# Substitutions in a minibinder against a DUF4783 protein

The target is a DUF4783 domain-containing protein from an Acidobacteriota bacterium.

Target sequence: MKLWTRVAFVMMLSVPLVASAQFRDLDAAMSNLERGFGSGDVDAIVAGISADDQVQLQFPSLTDKSGFFGRDQAAYFFDGLFNKVKPAGFERVKVQKVSSEGQYHITAKWTISTGDVTLHIVLRQKDGKWSVASVRSAD

Starting binder sequence: EEEEEEEEEEIKEILLEILEAIYEIFMDIMEKLYEKFGGEPPHPELDEILDIFNDFHWKAVDLLNQ

Here is the predicted structure of the unmutated complex.
Amino acid sequence: MKLWTRVAFVMMLSVPLVASAQFRDLDAAMSNLERGFGSGDVDAIVAGISADDQVQLQFPSLTDKSGFFGRDQAAYFFDGLFNKVKPAGFERVKVQKVSSEGQYHITAKWTISTGDVTLHIVLRQKDGKWSVASVRSAD
Amino acid sequence: EEEEEEEEEEIKEILLEILEAIYEIFMDIMEKLYEKFGGEPPHPELDEILDIFNDFHWKAVDLLNQ
Repeated sequence: MKLWTRVAFVMMLSVPLVASAQFRDLDAAMSNLERGFGSGDVDAIVAGISADDQVQLQFPSLTDKSGFFGRDQAAYFFDGLFNKVKPAGFERVKVQKVSSEGQYHITAKWTISTGDVTLHIVLRQKDGKWSVASVRSAD
Repeated sequence: EEEEEEEEEEIKEILLEILEAIYEIFMDIMEKLYEKFGGEPPHPELDEILDIFNDFHWKAVDLLNQ
């Protein structure tokens, strides 16, 4: 295998990591959750998901789609969900530190067309960037 | 008494770090199971297992932080 072929392979593997859109600090991550769920801004939510990672999504009273979603799949998921439920507000109810450099738990009140939904959101940090690990409705 | 409170807080921090590590291991395992047994959603048996564990994790962290 020639050296040029190895260089091209490394460059191709590196491109997705450079294009990753994750939050550098926790405040930015929380602000994007507020915009995303509060006004139906799918791009704000997806910004917290790297191209090489997945988010666990589960909203049993709103959709039967669930599991682990990559960034593009999550964008599609939220586009469909937000068109159905018409987000109208987001309020942080409780923010709990699990670890300062690893994980936070957020309980939120999500206002949608049918009323208020409680969300449980796990934020985690990898390689100095915060991302959304999980979003679940807690009925 | 100050020493006991500081030691208790250190133990809580260690327990929280252990819970975080278990969460990451469990979630990695669940991702692989969805990939192996997956196809088109829903996956009700995997969804149920994940819901039980996530509920446990959430409650355990909440309890330790009270």

Every structure and effect described here comes from a computer model's view of the interface, not from measurement.

## Helix faces against the target's strands

After leucine 16 to tryptophan, glutamate 24 to serine and tyrosine 34 to alanine, the binder is predicted to bind far more loosely than the starting design, our reference. The original residues, all on helix 1, touch target Val98, Arg124 and Gly67/Phe68, respectively. The variant cannot be placed reliably, so crowding at Val98 and a lost salt bridge to Arg124 are only possible causes.

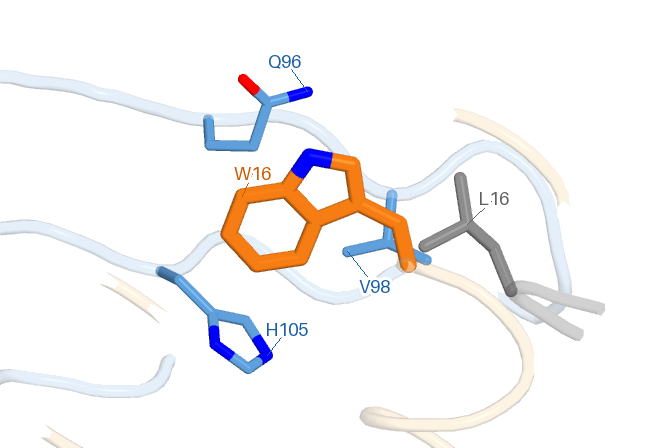
Leucine 16 to tryptophan, with the old side chain gray, the new one orange, and target Gln96, Val98 and His105 blue. Here and below, any dashes link polar atoms that lie close in one sampled model; some don't hold up in repeat predictions, and the text doesn't count them.

Computed against the reference, leucine 16 to tyrosine, leucine 50 to glutamine and valine 61 to leucine are strongly negative for binding. Binder Tyr16 only grazes target Val98. On helix 2, Gln50 loses target Phe68, while Leu61 adds target Gln96. Poorer hydrophobic packing may be responsible.

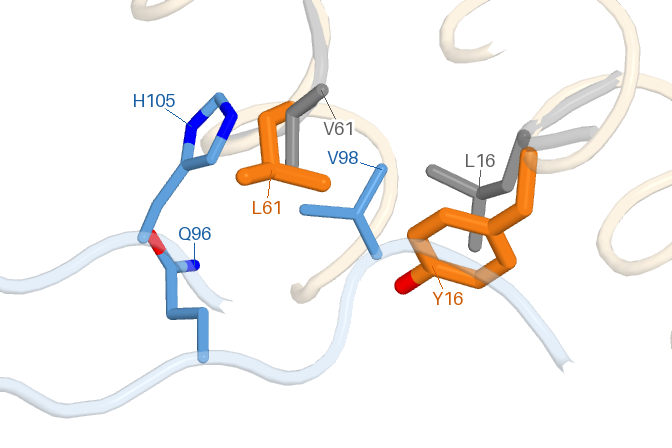
Valine 61 to leucine and leucine 16 to tyrosine, near target Gln96, Val98 and His105.

With glutamate 20 to leucine, glutamate 31 to aspartate and aspartate 55 to alanine, the binder is predicted to bind much less tightly. No dependable complex emerges. Leucine cannot reproduce binder Glu20's hydrogen bond to target Ser99, and the shorter Asp31 may not reach target Gln54 and Phe68.

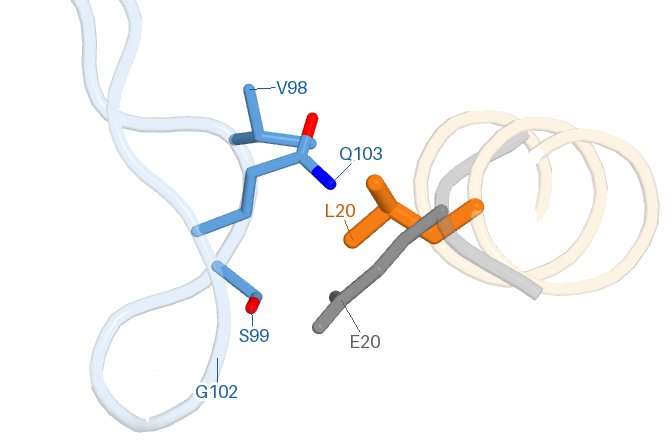
Glutamate 20 to leucine, overlaid on the reference near target Ser99 and Gln103.

Tyrosine 23 to tryptophan, aspartate 51 to proline and aspartate 55 to phenylalanine greatly destabilize the modelled complex. Binder Trp23 keeps target Val122 and adds Ala133, but Pro51 gives up the salt bridge to target Arg136. Lacking a backbone amide hydrogen, proline may also distort helix 2.

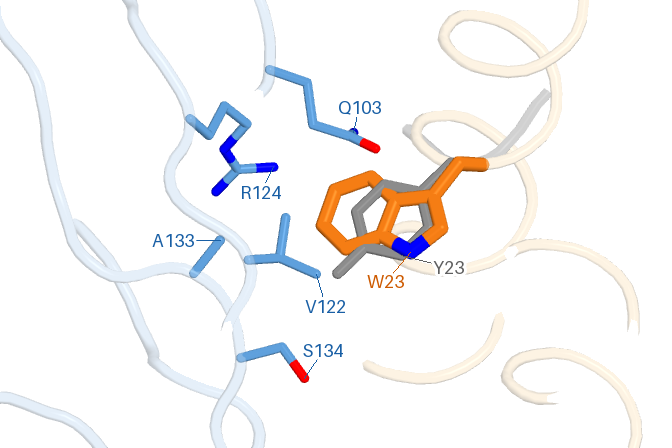
Tyrosine 23 to tryptophan, beside target Val122 and Ala133.

What glutamate 20 to arginine, proline 42 to glutamate and aspartate 62 to serine do is sharply reduce predicted binding. The binder's placement is uncertain. Plausible costs are the reversed charge beside target Ser99 and the loss of binder Asp62's salt bridge to target Lys94.

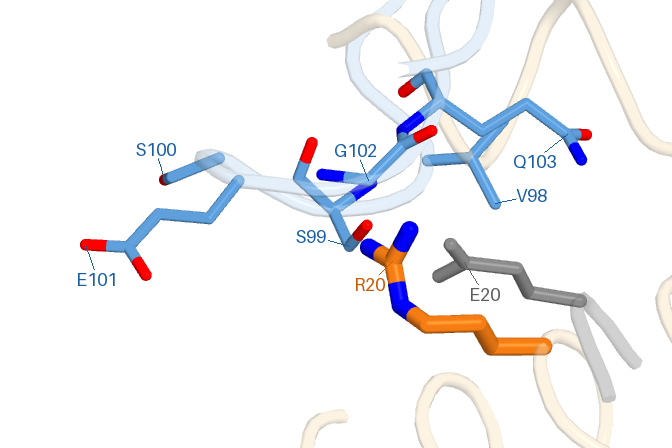
Glutamate 20 to arginine, overlaid on the reference near target Ser99, Glu101 and Gln103.

## Around target His105, Val122 and Phe68

After aspartate 47 to histidine, tryptophan 58 to phenylalanine and aspartate 62 to glutamate, the binder is expected to bind much as before. His47 trades a hydrogen bond to target Ser66 for contact with Gln58. Binder Phe58 loses target Ile106 but still covers His105, His120, Ile121 and Val122, while binder Glu62 preserves the salt bridge to target Lys94. Conserved chemistry may explain the tolerance, and the reference stays.

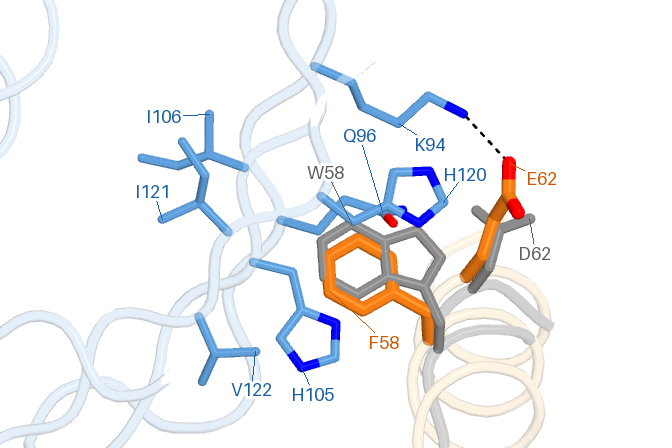
Tryptophan 58 to phenylalanine and aspartate 62 to glutamate, with target Lys94, His105 and His120.

Compared with the reference, tyrosine 23 to valine, proline 41 to glutamate and asparagine 65 to arginine compute as strongly unfavorable. Binder Tyr23 originally rests on target Val122, and binder Asn65 hydrogen-bonds to the backbone of target Lys97. Either contact could suffer, but there is no trustworthy structure to check.

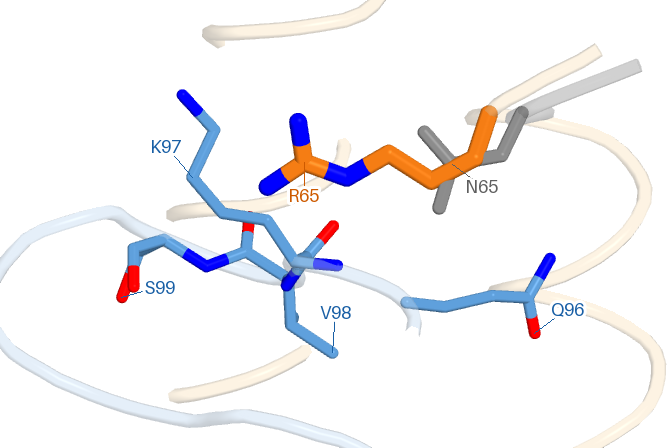
Asparagine 65 to arginine, overlaid on the reference near target Gln96 and Lys97.

With glutamate 20 to aspartate, methionine 27 to leucine and tyrosine 34 to glutamate, the modelled binder appears to bind far less tightly. Its position is unresolved. Asp20 keeps its charge but may fall short of target Ser99, while binder Glu34 puts a charge where a ring meets target Phe68 in the reference.

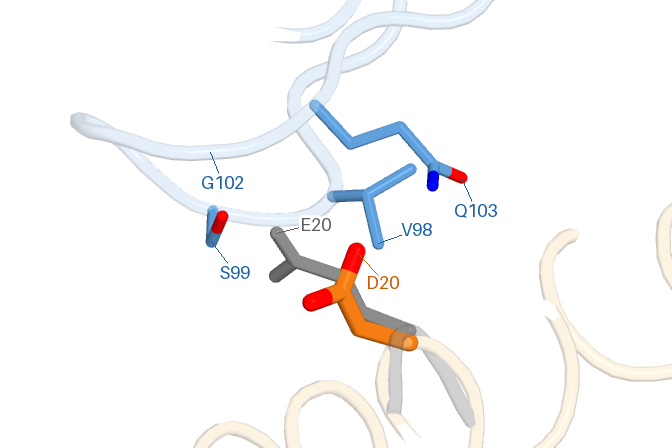
Glutamate 20 to aspartate, overlaid on the reference near target Ser99 and Gln103.

Glutamate 24 to tryptophan, methionine 27 to isoleucine and proline 41 to glutamine leave the complex's predicted stability about unchanged. Binder Trp24 lies against target Gln103, Arg124 and Ala133, perhaps offsetting the lost salt bridge. Binder Ile27 keeps target Phe68 but loses Gln56, and Gln41 in the binder's loop makes no lasting contact. None is carried forward.

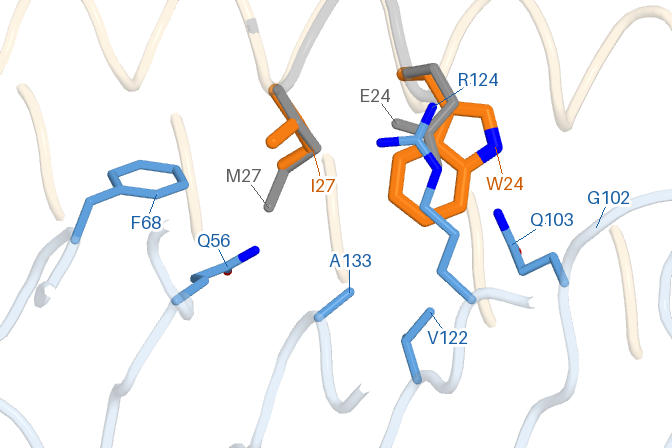
Glutamate 24 to tryptophan and methionine 27 to isoleucine, with target Phe68 and Arg124.

What proline 41 to leucine, tryptophan 58 to glutamine and valine 61 to threonine do is cut expected binding severely. In the reference, binder Trp58 and Val61 together cover a patch including target Val98, His105 and Val122. Polar replacements probably suit it poorly, though no reliable arrangement confirms this.

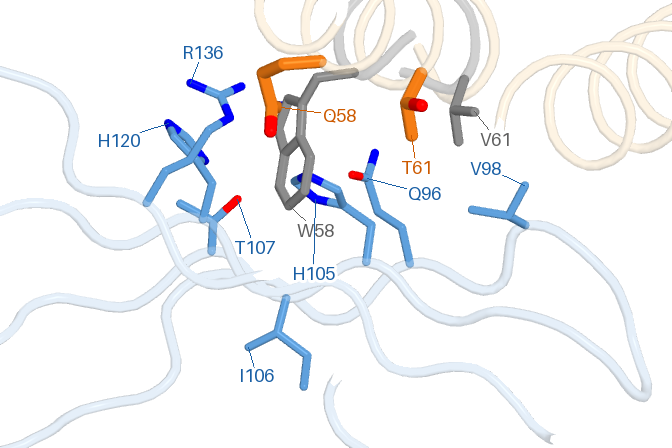
Tryptophan 58 to glutamine and valine 61 to threonine, near target Val98, His105 and His120.

## The end of helix 2 and the connecting loop

After leucine 50 to methionine, valine 61 to isoleucine and asparagine 65 to glutamine, the binder is predicted to bind about as tightly, and the reference stays. Ile61 retains target Val98 and His105, binder Gln65 keeps the bond to target Lys97's backbone, and binder Met50 loses target Phe68. Binder Asn54's hydrogen bond to target Gln56 also disappears, suggesting that it is dispensable or offset by new bonds to target Gln58.

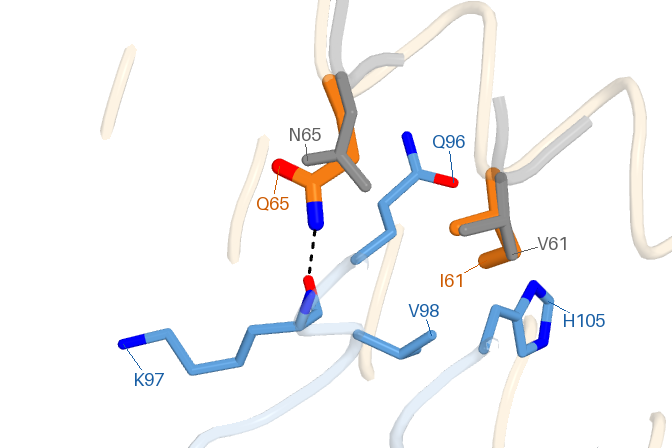
Valine 61 to isoleucine and asparagine 65 to glutamine, with target Lys97, Val98 and His105.

Computed against the reference, glutamate 31 to aspartate, proline 42 to histidine and asparagine 65 to leucine are heavily negative for binding. The variant finds no convincing placement. Leucine's side chain cannot hydrogen-bond to target Lys97, and binder Asp31 may fit poorly beside target Gln54, but these effects cannot be separated.

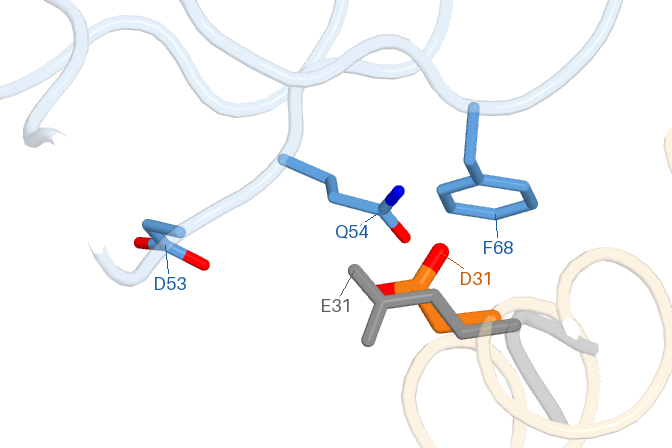
Glutamate 31 to aspartate, overlaid on the reference near target Asp53, Gln54 and Phe68.

With glutamate 24 to tyrosine, proline 42 to lysine and valine 61 to asparagine, the binder is expected to hold the target far less tightly. Tyr24 exchanges the salt bridge to target Arg124 for a hydrogen bond to Gln103. Binder Asn61 still touches target Val98 and His105, but burying an amide there may be costly. Neighboring binder Asp62 also loses its hydrogen bond to target Gln96.

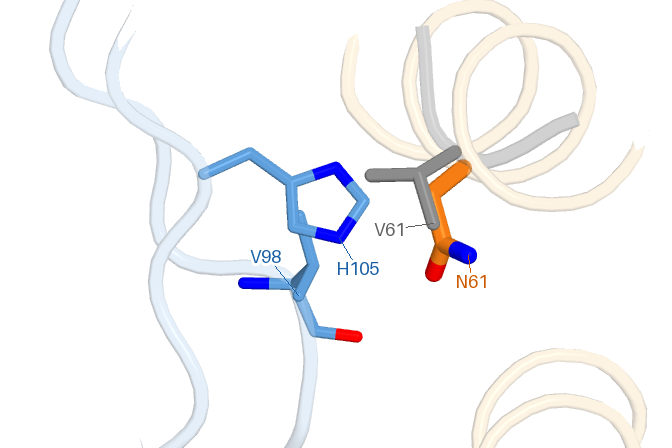
Valine 61 to asparagine, against target Val98 and His105.

## The target's arginines, histidines and glutamines

Tyrosine 23 to serine, glutamate 24 to aspartate and aspartate 51 to asparagine destabilize the predicted complex. Binder Asp24 still pairs with target Arg124, and binder Asp55 takes over the salt bridge to target Arg136 from position 51. With both arginines still paired, the lost ring against target Val122 is a plausible cause.

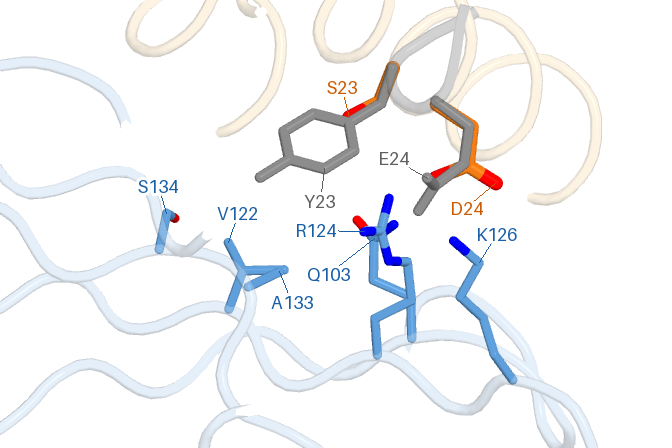
Glutamate 24 to aspartate and tyrosine 23 to serine, near target Gln103, Val122 and Arg124.

What leucine 50 to valine, tryptophan 58 to phenylalanine and asparagine 65 to histidine do is boost predicted binding. Binder His65 preserves the backbone hydrogen bond to target Lys97 and adds packing against Gln96 and Lys97. The smaller binder residues Val50 and Phe58 keep target Gln56 and His105/His120/Val122, respectively. Elsewhere, binder Tyr23 gains a hydrogen bond to target Ser134, and binder Asp47's backbone gains one to target Gln58. The helices may seat better, though no substitution can take sole credit. This variant becomes the reference.

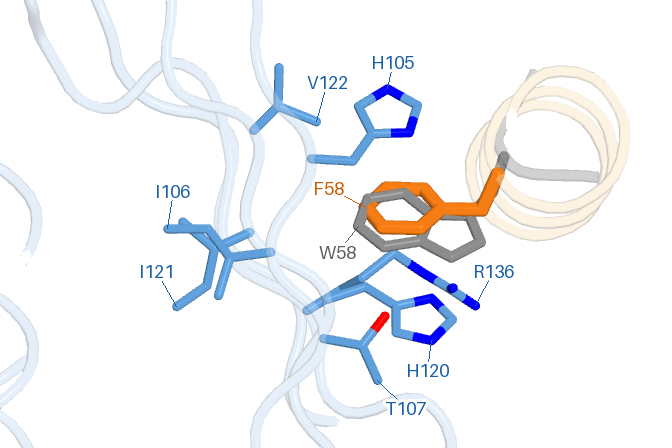
Tryptophan 58 to phenylalanine, among target His105, His120 and Val122.

After glutamate 31 to asparagine, proline 42 to lysine and histidine 57 to glutamine, the binder is predicted to bind more tightly than the new reference. Its neutral Asn31 hydrogen-bonds to target Gln54 while keeping Phe68, and binder Phe58 regains target Ile121. Binder Gln57, however, loses hydrogen bonds to target Gln103 and His105, and binder Lys42 has no persistent partner, so the contacts explain the gain only partly. All three substitutions are kept.

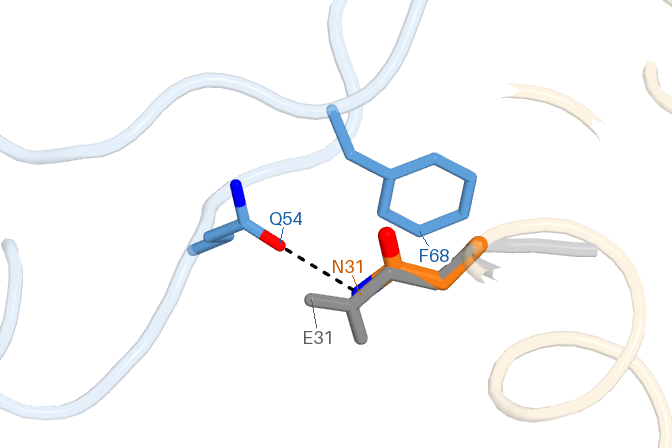
Glutamate 31 to asparagine, beside target Gln54 and Phe68.

## The whole interface

The best design overall carries Asn31, Lys42, Val50, Gln57, Phe58 and His65. Its interface is modelled with confidence, and it is predicted to bind better than the start.

Final sequence: EEEEEEEEEEIKEILLEILEAIYEIFMDIMNKLYEKFGGEPKHPELDEIVDIFNDFQFKAVDLLHQ

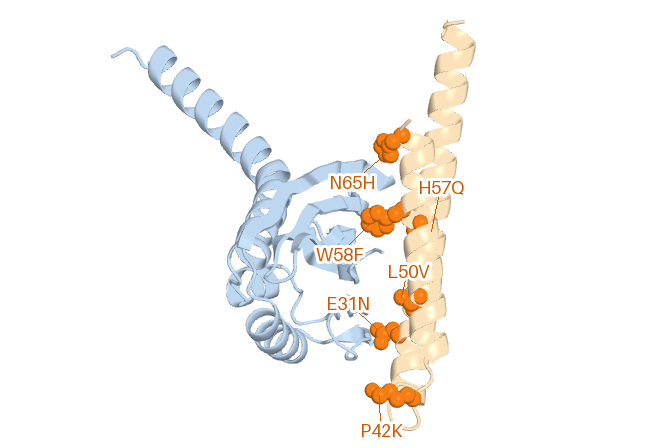
The final complex, with the target pale blue, the binder pale orange and substituted side chains as orange spheres.

On helix 2, the predictions favor an aromatic ring at binder position 58 and a branched hydrophobic residue at 61, covering target Val98, His105 and Val122. Around these, they favor a nonpolar residue at 50, acids at 51 and 62 for target Arg136 and Lys94, and a hydrogen-bond donor at 65 for the backbone of target Lys97.

On helix 1, they favor Leu16 against target Val98, Glu20 reaching target Ser99, and Tyr23 against target Val122 and Ser134. Binder Met27, Met30 and Tyr34 surround target Phe68, and binder Asn31 bonds to target Gln54. Position 24 seems able to meet target Arg124 with either an acid or a broad ring.

The predictions argue against polar residues at binder positions 58 and 61, bulky rings at 16, small residues at 23, proline within helix 2, and replacing Glu20 or Tyr34. Each preference is an inference, because every substitution comes in combination with others.